# Designing a minibinder against CutA

The target was the divalent-cation tolerance protein CutA from Aphanocapsa feldmannii.

Target sequence: MVPLKLVLTTEGSAEAADTLARHLLRRRLVACASLVPCVSLYHWKGELRRDQEVQLQLKTTAEGLAALLAAITELHGYDLPALEVLDVDAAAAFGAWVVAESQPASS

Starting binder: GISRAELRERIEEVADAQGEHRPKLDALVEELAENDGDEEREEELVDDIVLIIGVMKRRMDPDNPPR

Computed backbone of the complex, before any changes:
Amino acid sequence: MVPLKLVLTTEGSAEAADTLARHLLRRRLVACASLVPCVSLYHWKGELRRDQEVQLQLKTTAEGLAALLAAITELHGYDLPALEVLDVDAAAAFGAWVVAESQPASS
Amino acid sequence: GISRAELRERIEEVADAQGEHRPKLDALVEELAENDGDEEREEELVDDIVLIIGVMKRRMDPDNPPR
């Protein structure tokens, strides 16, 4: 098994999620971005909100994590976005591919 | 992809927006105008312009709850 980081964040539209994901992939900050449509329910200013959103599920390494989190913080539209990091173990071949694809090129 | 007419419209939607993303947007737009037939770079620039405009527009929205 190969240790990886799974990062979760949510964007307010498919376009926002797609453009962010493509930017992160081009910089090689993530090996893979899975975009999952979702409905978010929460209370805000005394009202129950119901928003159609898109969750990004991003795969990277411990080495790339700090740069990935900084890029998301800069490029996310929400003032206080969800930003969760999970430690996961991947099968050897998939994990090796993630390590290879999550090596940012010098700018 | 987005058409050039739609891209121009989106750029105009944030023409008066200021802040930390304005210099980044202006630099990308300038590089796109100077791009000399590099189709791959053109696509990358258009994608990043759309991304930055989207960020600017969302952050101007006063209804921005945490989630």

Every structure and every effect on binding described here came from a computational prediction, not a measurement.

## Round 1: R67V

We began with R67V, at the tip of the binder's C-terminal tail, and predicted binding was reduced. Arg67 had formed salt bridges with the target's Asp51 and Glu53 and hydrogen bonds with Tyr78 and the Leu80 backbone. Valine still lay against Tyr42 and Glu53, but its backbone bond moved to Ala82. Losing the positive charge beside those acids probably explained the cost.

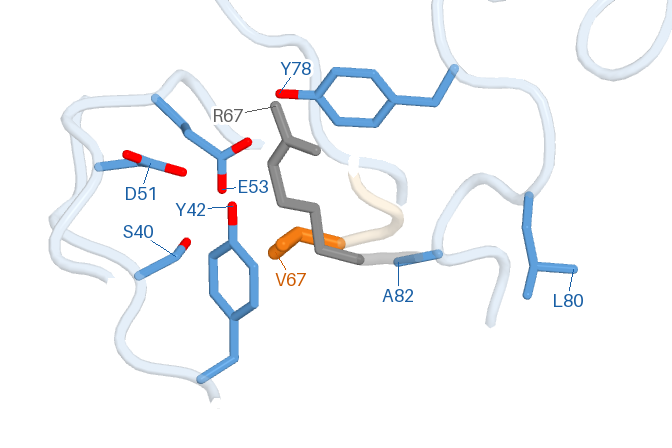
R67V near target Tyr42, Asp51 and Glu53, with the old side chain gray, the new one orange and target residues blue. Throughout, dashed lines are the polar contacts of just the one model drawn; the text goes by what most predictions agree on, which may be fewer bonds.

## Round 2: R10N

Next came R10N, in the binder's first helix, which the calculation strongly disfavored. Arg10 had paired with target Glu15, whereas the shorter, neutral asparagine found no lasting partner. Binder Val50 also lost touch with target Glu15 and Thr19, suggesting that the salt bridge had steadied neighboring packing.

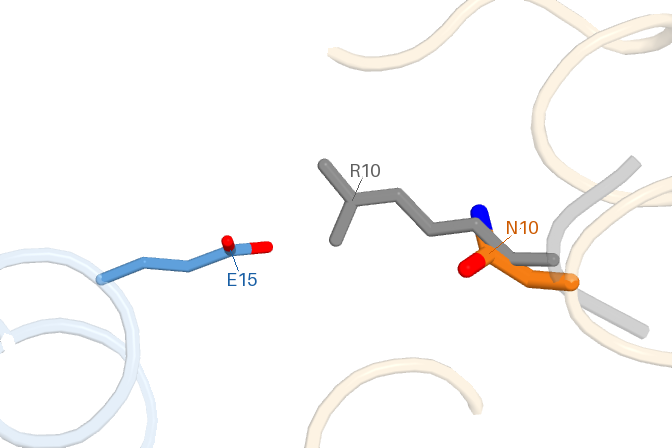
R10N beside target Glu15.

## Round 3: R10V/I52L/D63I/N64H

With R10V/I52L/D63I/N64H, predicted binding was sharply reduced. The mutations removed the binder's charged partners for target Glu15 and Arg49, replaced the tail asparagine that bonded to the target's Asp79 backbone, and altered binder Ile52, which only grazed target Leu75. The variant could not be placed reliably, so lost polar pairing was just one plausible cause.

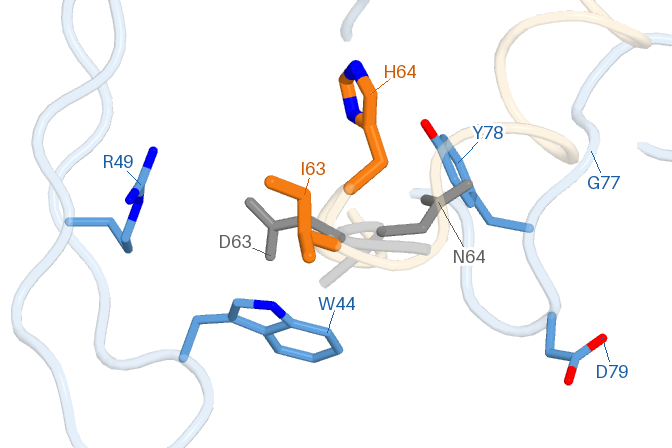
N64H and D63I with target Trp44, Arg49, Tyr78 and Asp79.

## Round 4: R10K/R41Q/L51I/R58H

R10K/R41Q/L51I/R58H was heavily disfavored. In the incumbent, still the starting design, Leu51 of the third helix nestled among target Thr19, Leu20, His23 and Leu75. Binder Arg10 and Arg58 paired with target Glu15 and Glu11, while binder Arg41 had no regular partner. Isoleucine branches closer to the backbone and may have fitted poorly, but no dependable complex emerged to test that idea.

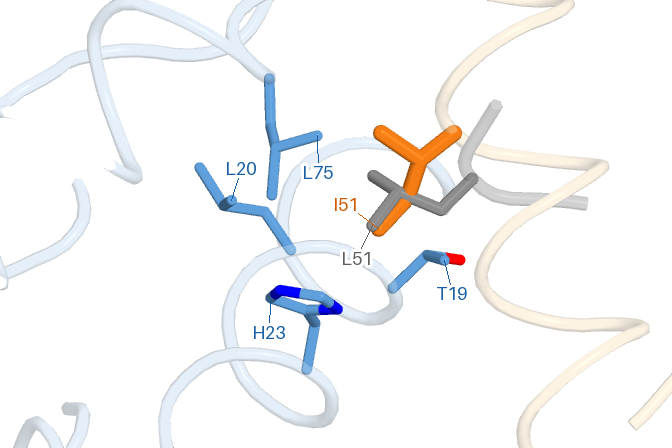
L51I among target Thr19, Leu20, His23 and Leu75.

## Round 5: D48G

D48G, in the binder's third helix, greatly reduced predicted binding. Asp48 had hydrogen-bonded to target His23 and formed a salt bridge with Arg26. Glycine did neither, and it may also have loosened the helix. Binder Glu44 picked up a salt bridge to target Arg26, apparently without making up the loss.

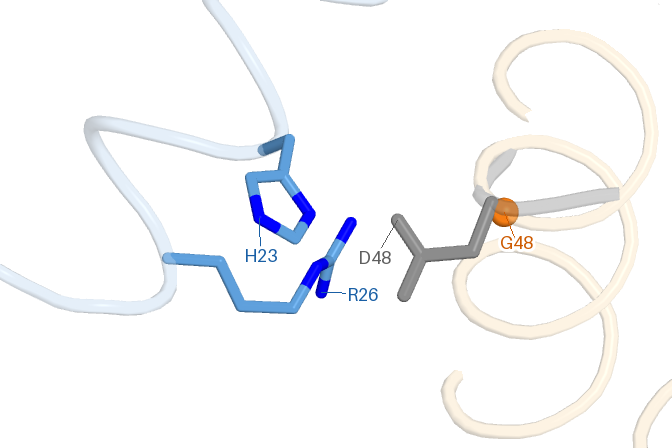
D48G beside target His23 and Arg26.

## Round 6: D48L

What about D48L at the same position? It was disfavored relative to the incumbent, though less severely than glycine. Leucine rested against target His23 but could not supply the hydrogen bond or the salt bridge to Arg26. Other contacts along the helix shifted too, yet both substitutions suggested that this basic patch preferred an acidic partner.

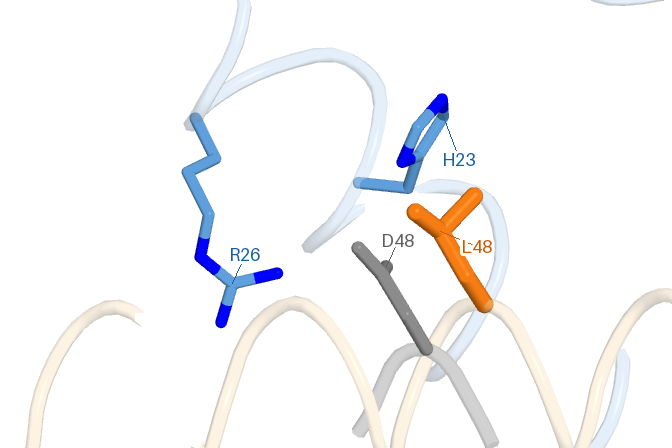
D48L with target His23 and Arg26.

## Round 7: H21A

H21A, in the binder's second helix, left predicted binding essentially unchanged, and the incumbent stayed. The histidine's hydrogen bond to the target's Glu74 backbone disappeared, as did one from binder Arg59 to the target's Thr73 backbone. Those bonds seemed to contribute little.

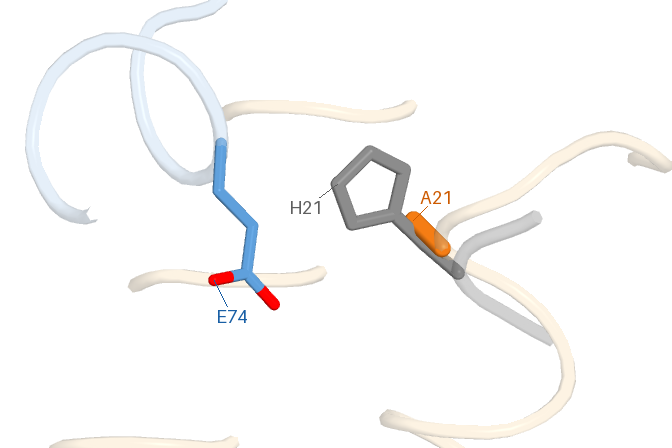
H21A near target Glu74.

## Round 8: H21Y/V50E/R59T/P66L

The calculation strongly disfavored H21Y/V50E/R59T/P66L. Binder Val50 had sat against target Glu15 and Thr19, so glutamate there risked charge repulsion. Binder Pro66 had touched target Trp44 and Leu80, while binder His21 and Arg59 had bonded to the target's backbone. With the new arrangement uncertain, no single mutation could be blamed.

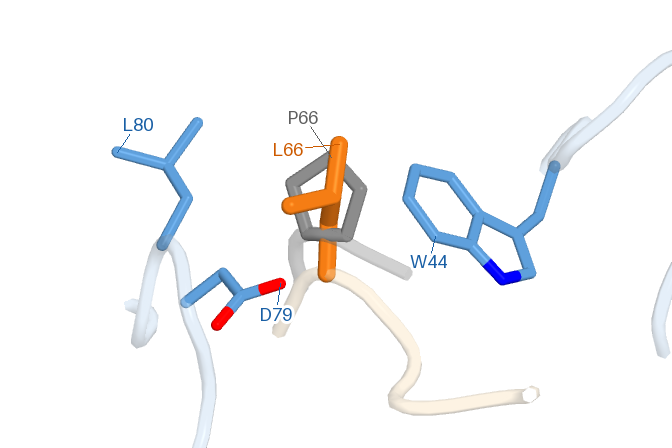
P66L near target Trp44, Asp79 and Leu80.

## Round 9: R10H/L51T/R59N/P66L

Predicted binding was much reduced by R10H/L51T/R59N/P66L. The binder gave up the arginines that reached target Glu15 and the backbone around Glu74, along with a rigid tail proline. Threonine also offered less nonpolar surface than leucine for target Leu20 and Leu75. Any of these could have mattered, since the prediction settled on no trustworthy placement.

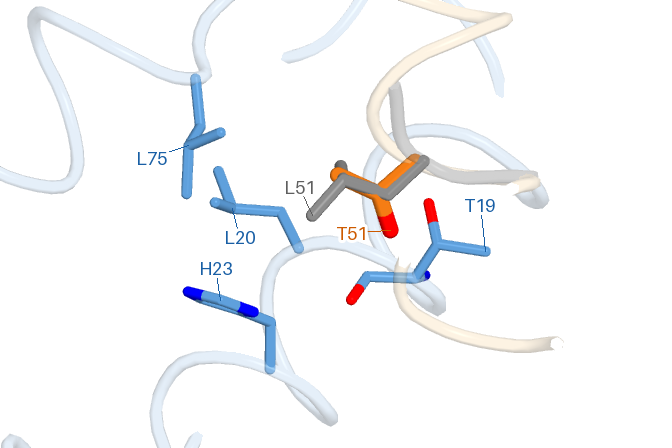
L51T, overlaid on the earlier design's pose, with target Thr19, Leu20, His23 and Leu75.

## Round 10: R58Y

R58Y, late in the binder's third helix, made no appreciable difference to predicted binding and was not kept. Tyrosine gave up the salt bridge to target Glu11, retained contact with Gly77, and added packing against Gly12 and Tyr78. The ring's broad surface may have compensated for the lost charge pair.

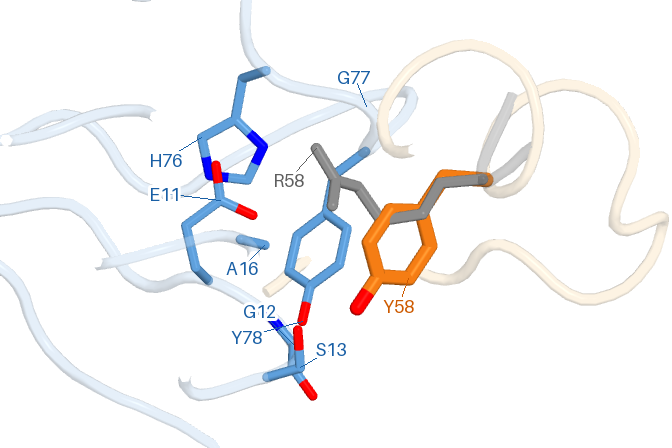
R58Y among target Glu11, Gly12, Gly77 and Tyr78.

## Round 11: V55H/R59Q/P65M/R67L

V55H/R59Q/P65M/R67L was disfavored by a wide margin. In the binder's third helix, Val55 had leaned on target Leu75 and His76, next to the backbone held by binder Arg59. In the tail, Pro65 had met target Tyr42 and Trp44. Removing the charge of binder Arg67 echoed the first round, but without a reliable complex its share of the loss remained unknown.

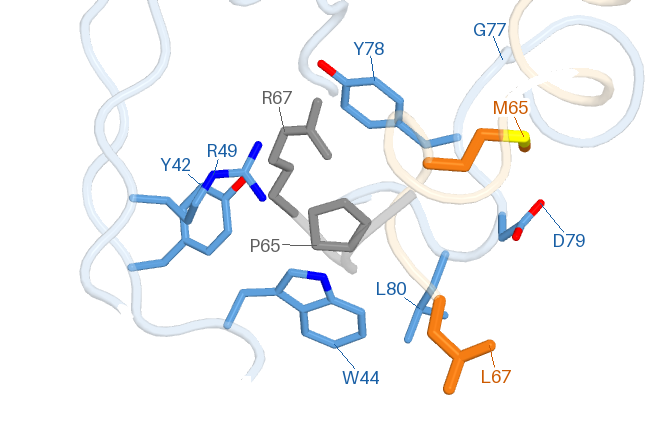
R67L and P65M, overlaid on the earlier design's pose, with target Tyr42, Trp44, Tyr78 and Leu80.

## Round 12: R59K

R59K, near the end of the binder's third helix, improved predicted binding and gave us a new incumbent. Arginine had hydrogen-bonded to the backbone of target Thr73, Glu74 and His76. Lysine stayed against Gly77 but instead bonded to the Tyr78 backbone and formed a salt bridge with Asp79. The charge was the same, so the benefit probably came from delivering it to an acidic partner.

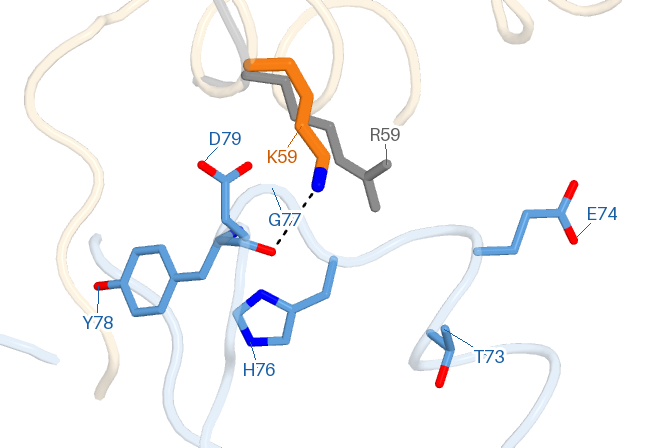
R59K with target Thr73, Glu74, His76, Gly77, Tyr78 and Asp79.

## Round 13: E20K/P23E/K24M/E40R

Added to the Lys59 design, E20K/P23E/K24M/E40R was favored by the calculation and carried forward. In the binder's second helix, Glu20 had lacked a stable partner. Lys20 now took over the salt bridge to target Glu74 from position 24, where methionine packed against that same glutamate. Binder Asn64 lost a hydrogen bond to target Asp79 but still held its backbone.

Binder positions 23 and 40 made no persistent target contact before or after, although replacing a proline may have steadied the second helix. The gain could be assigned only to the whole set.

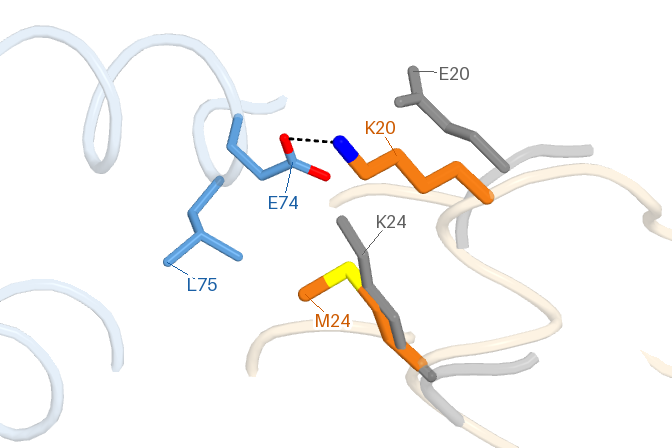
K24M and E20K beside target Glu74 and Leu75.

## Round 14: M24F/V50M/R58Q/K59R

Against this new incumbent, M24F/V50M/R58Q/K59R reduced predicted binding. Binder Phe24 and Gln58 kept their predecessors' packing partners, but Met50 lost target Thr19 and merely brushed Glu15. Binder Arg59 returned to its old backbone bonds, abandoning target Asp79. That reversal fitted the lesson of round 12, though poorer packing at position 50 may have contributed.

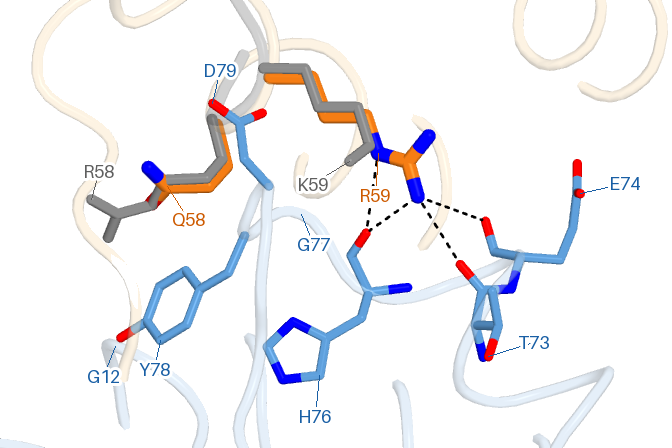
K59R and R58Q near target Thr73, Glu74, His76, Gly77, Tyr78 and Asp79.

## Round 15: P65R

The calculation disfavored P65R, in the binder's tail. Arginine preserved proline's contacts with target Tyr42 and Trp44, even adding a hydrogen bond to Tyr42 and a salt bridge to Asp51. However, it brought positive charge close to target Arg49, and binder Lys59 slipped off target Gly77. Repulsion and a more flexible tail may have outweighed the new bonds.

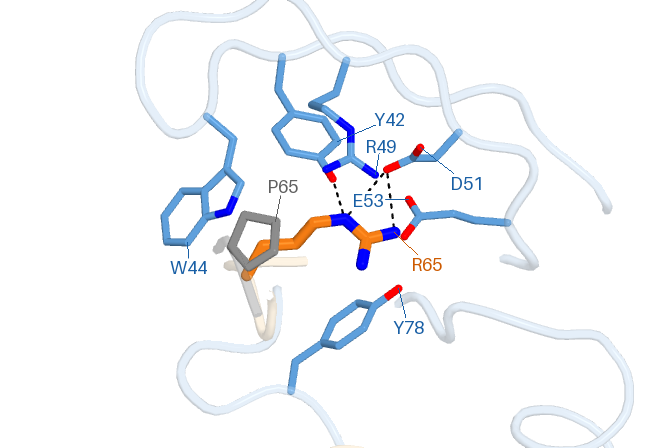
P65R among target Tyr42, Trp44, Arg49 and Asp51.

## Round 16: N64V

With N64V, also in the binder's tail, predicted binding was greatly reduced. Asparagine had hydrogen-bonded to the backbone of target Gly77 and Asp79, whereas valine kept only the packing against Tyr78. Binder Asp63 also lost its salt bridge to target Arg49, and binder Pro66 and Arg67 lost their contacts with target Leu80. Asn64 therefore seemed to position much of the tail.

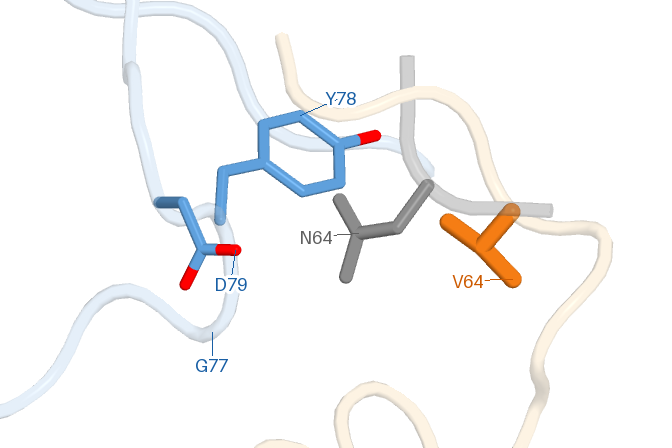
N64V beside target Gly77, Tyr78 and Asp79.

## What CutA asked of a binder

The best design was the incumbent from round 13, carrying E20K/P23E/K24M/E40R/R59K. Its predicted binding was greatly improved over the start, and its interface was modelled with confidence.

Final binder: GISRAELRERIEEVADAQGKHREMLDALVEELAENDGDERREEELVDDIVLIIGVMKRKMDPDNPPR

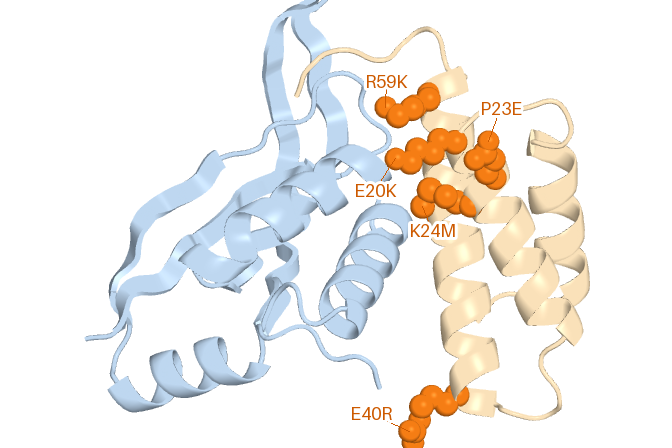
The whole final complex, with the target pale blue, the binder pale orange and side chains that differ from the start as orange spheres.

Along the binder's helices, the predictions favored well-placed complementary charges: Arg10 for target Glu15, Asp48 for target His23 and Arg26, and lysine rather than arginine at 59 for target Asp79. Binder Lys20 and Met24, both against target Glu74, were favored as part of a set. Nonpolar Val50, Leu51 and Val55 supplied the binder's central packing, though none was mutated alone. Alanine at 21 and tyrosine at 58 were tolerated.

In the binder's tail, the calculation preferred Asn64 for bonding to the target's backbone, Pro65 against its aromatic Tyr42 and Trp44, and Arg67 for its acidic Asp51 and Glu53. The changes to avoid, on these predictions, were stripping the charge from binder positions 10, 48 or 67, making position 64 nonpolar, and placing a positive side chain beside target Arg49.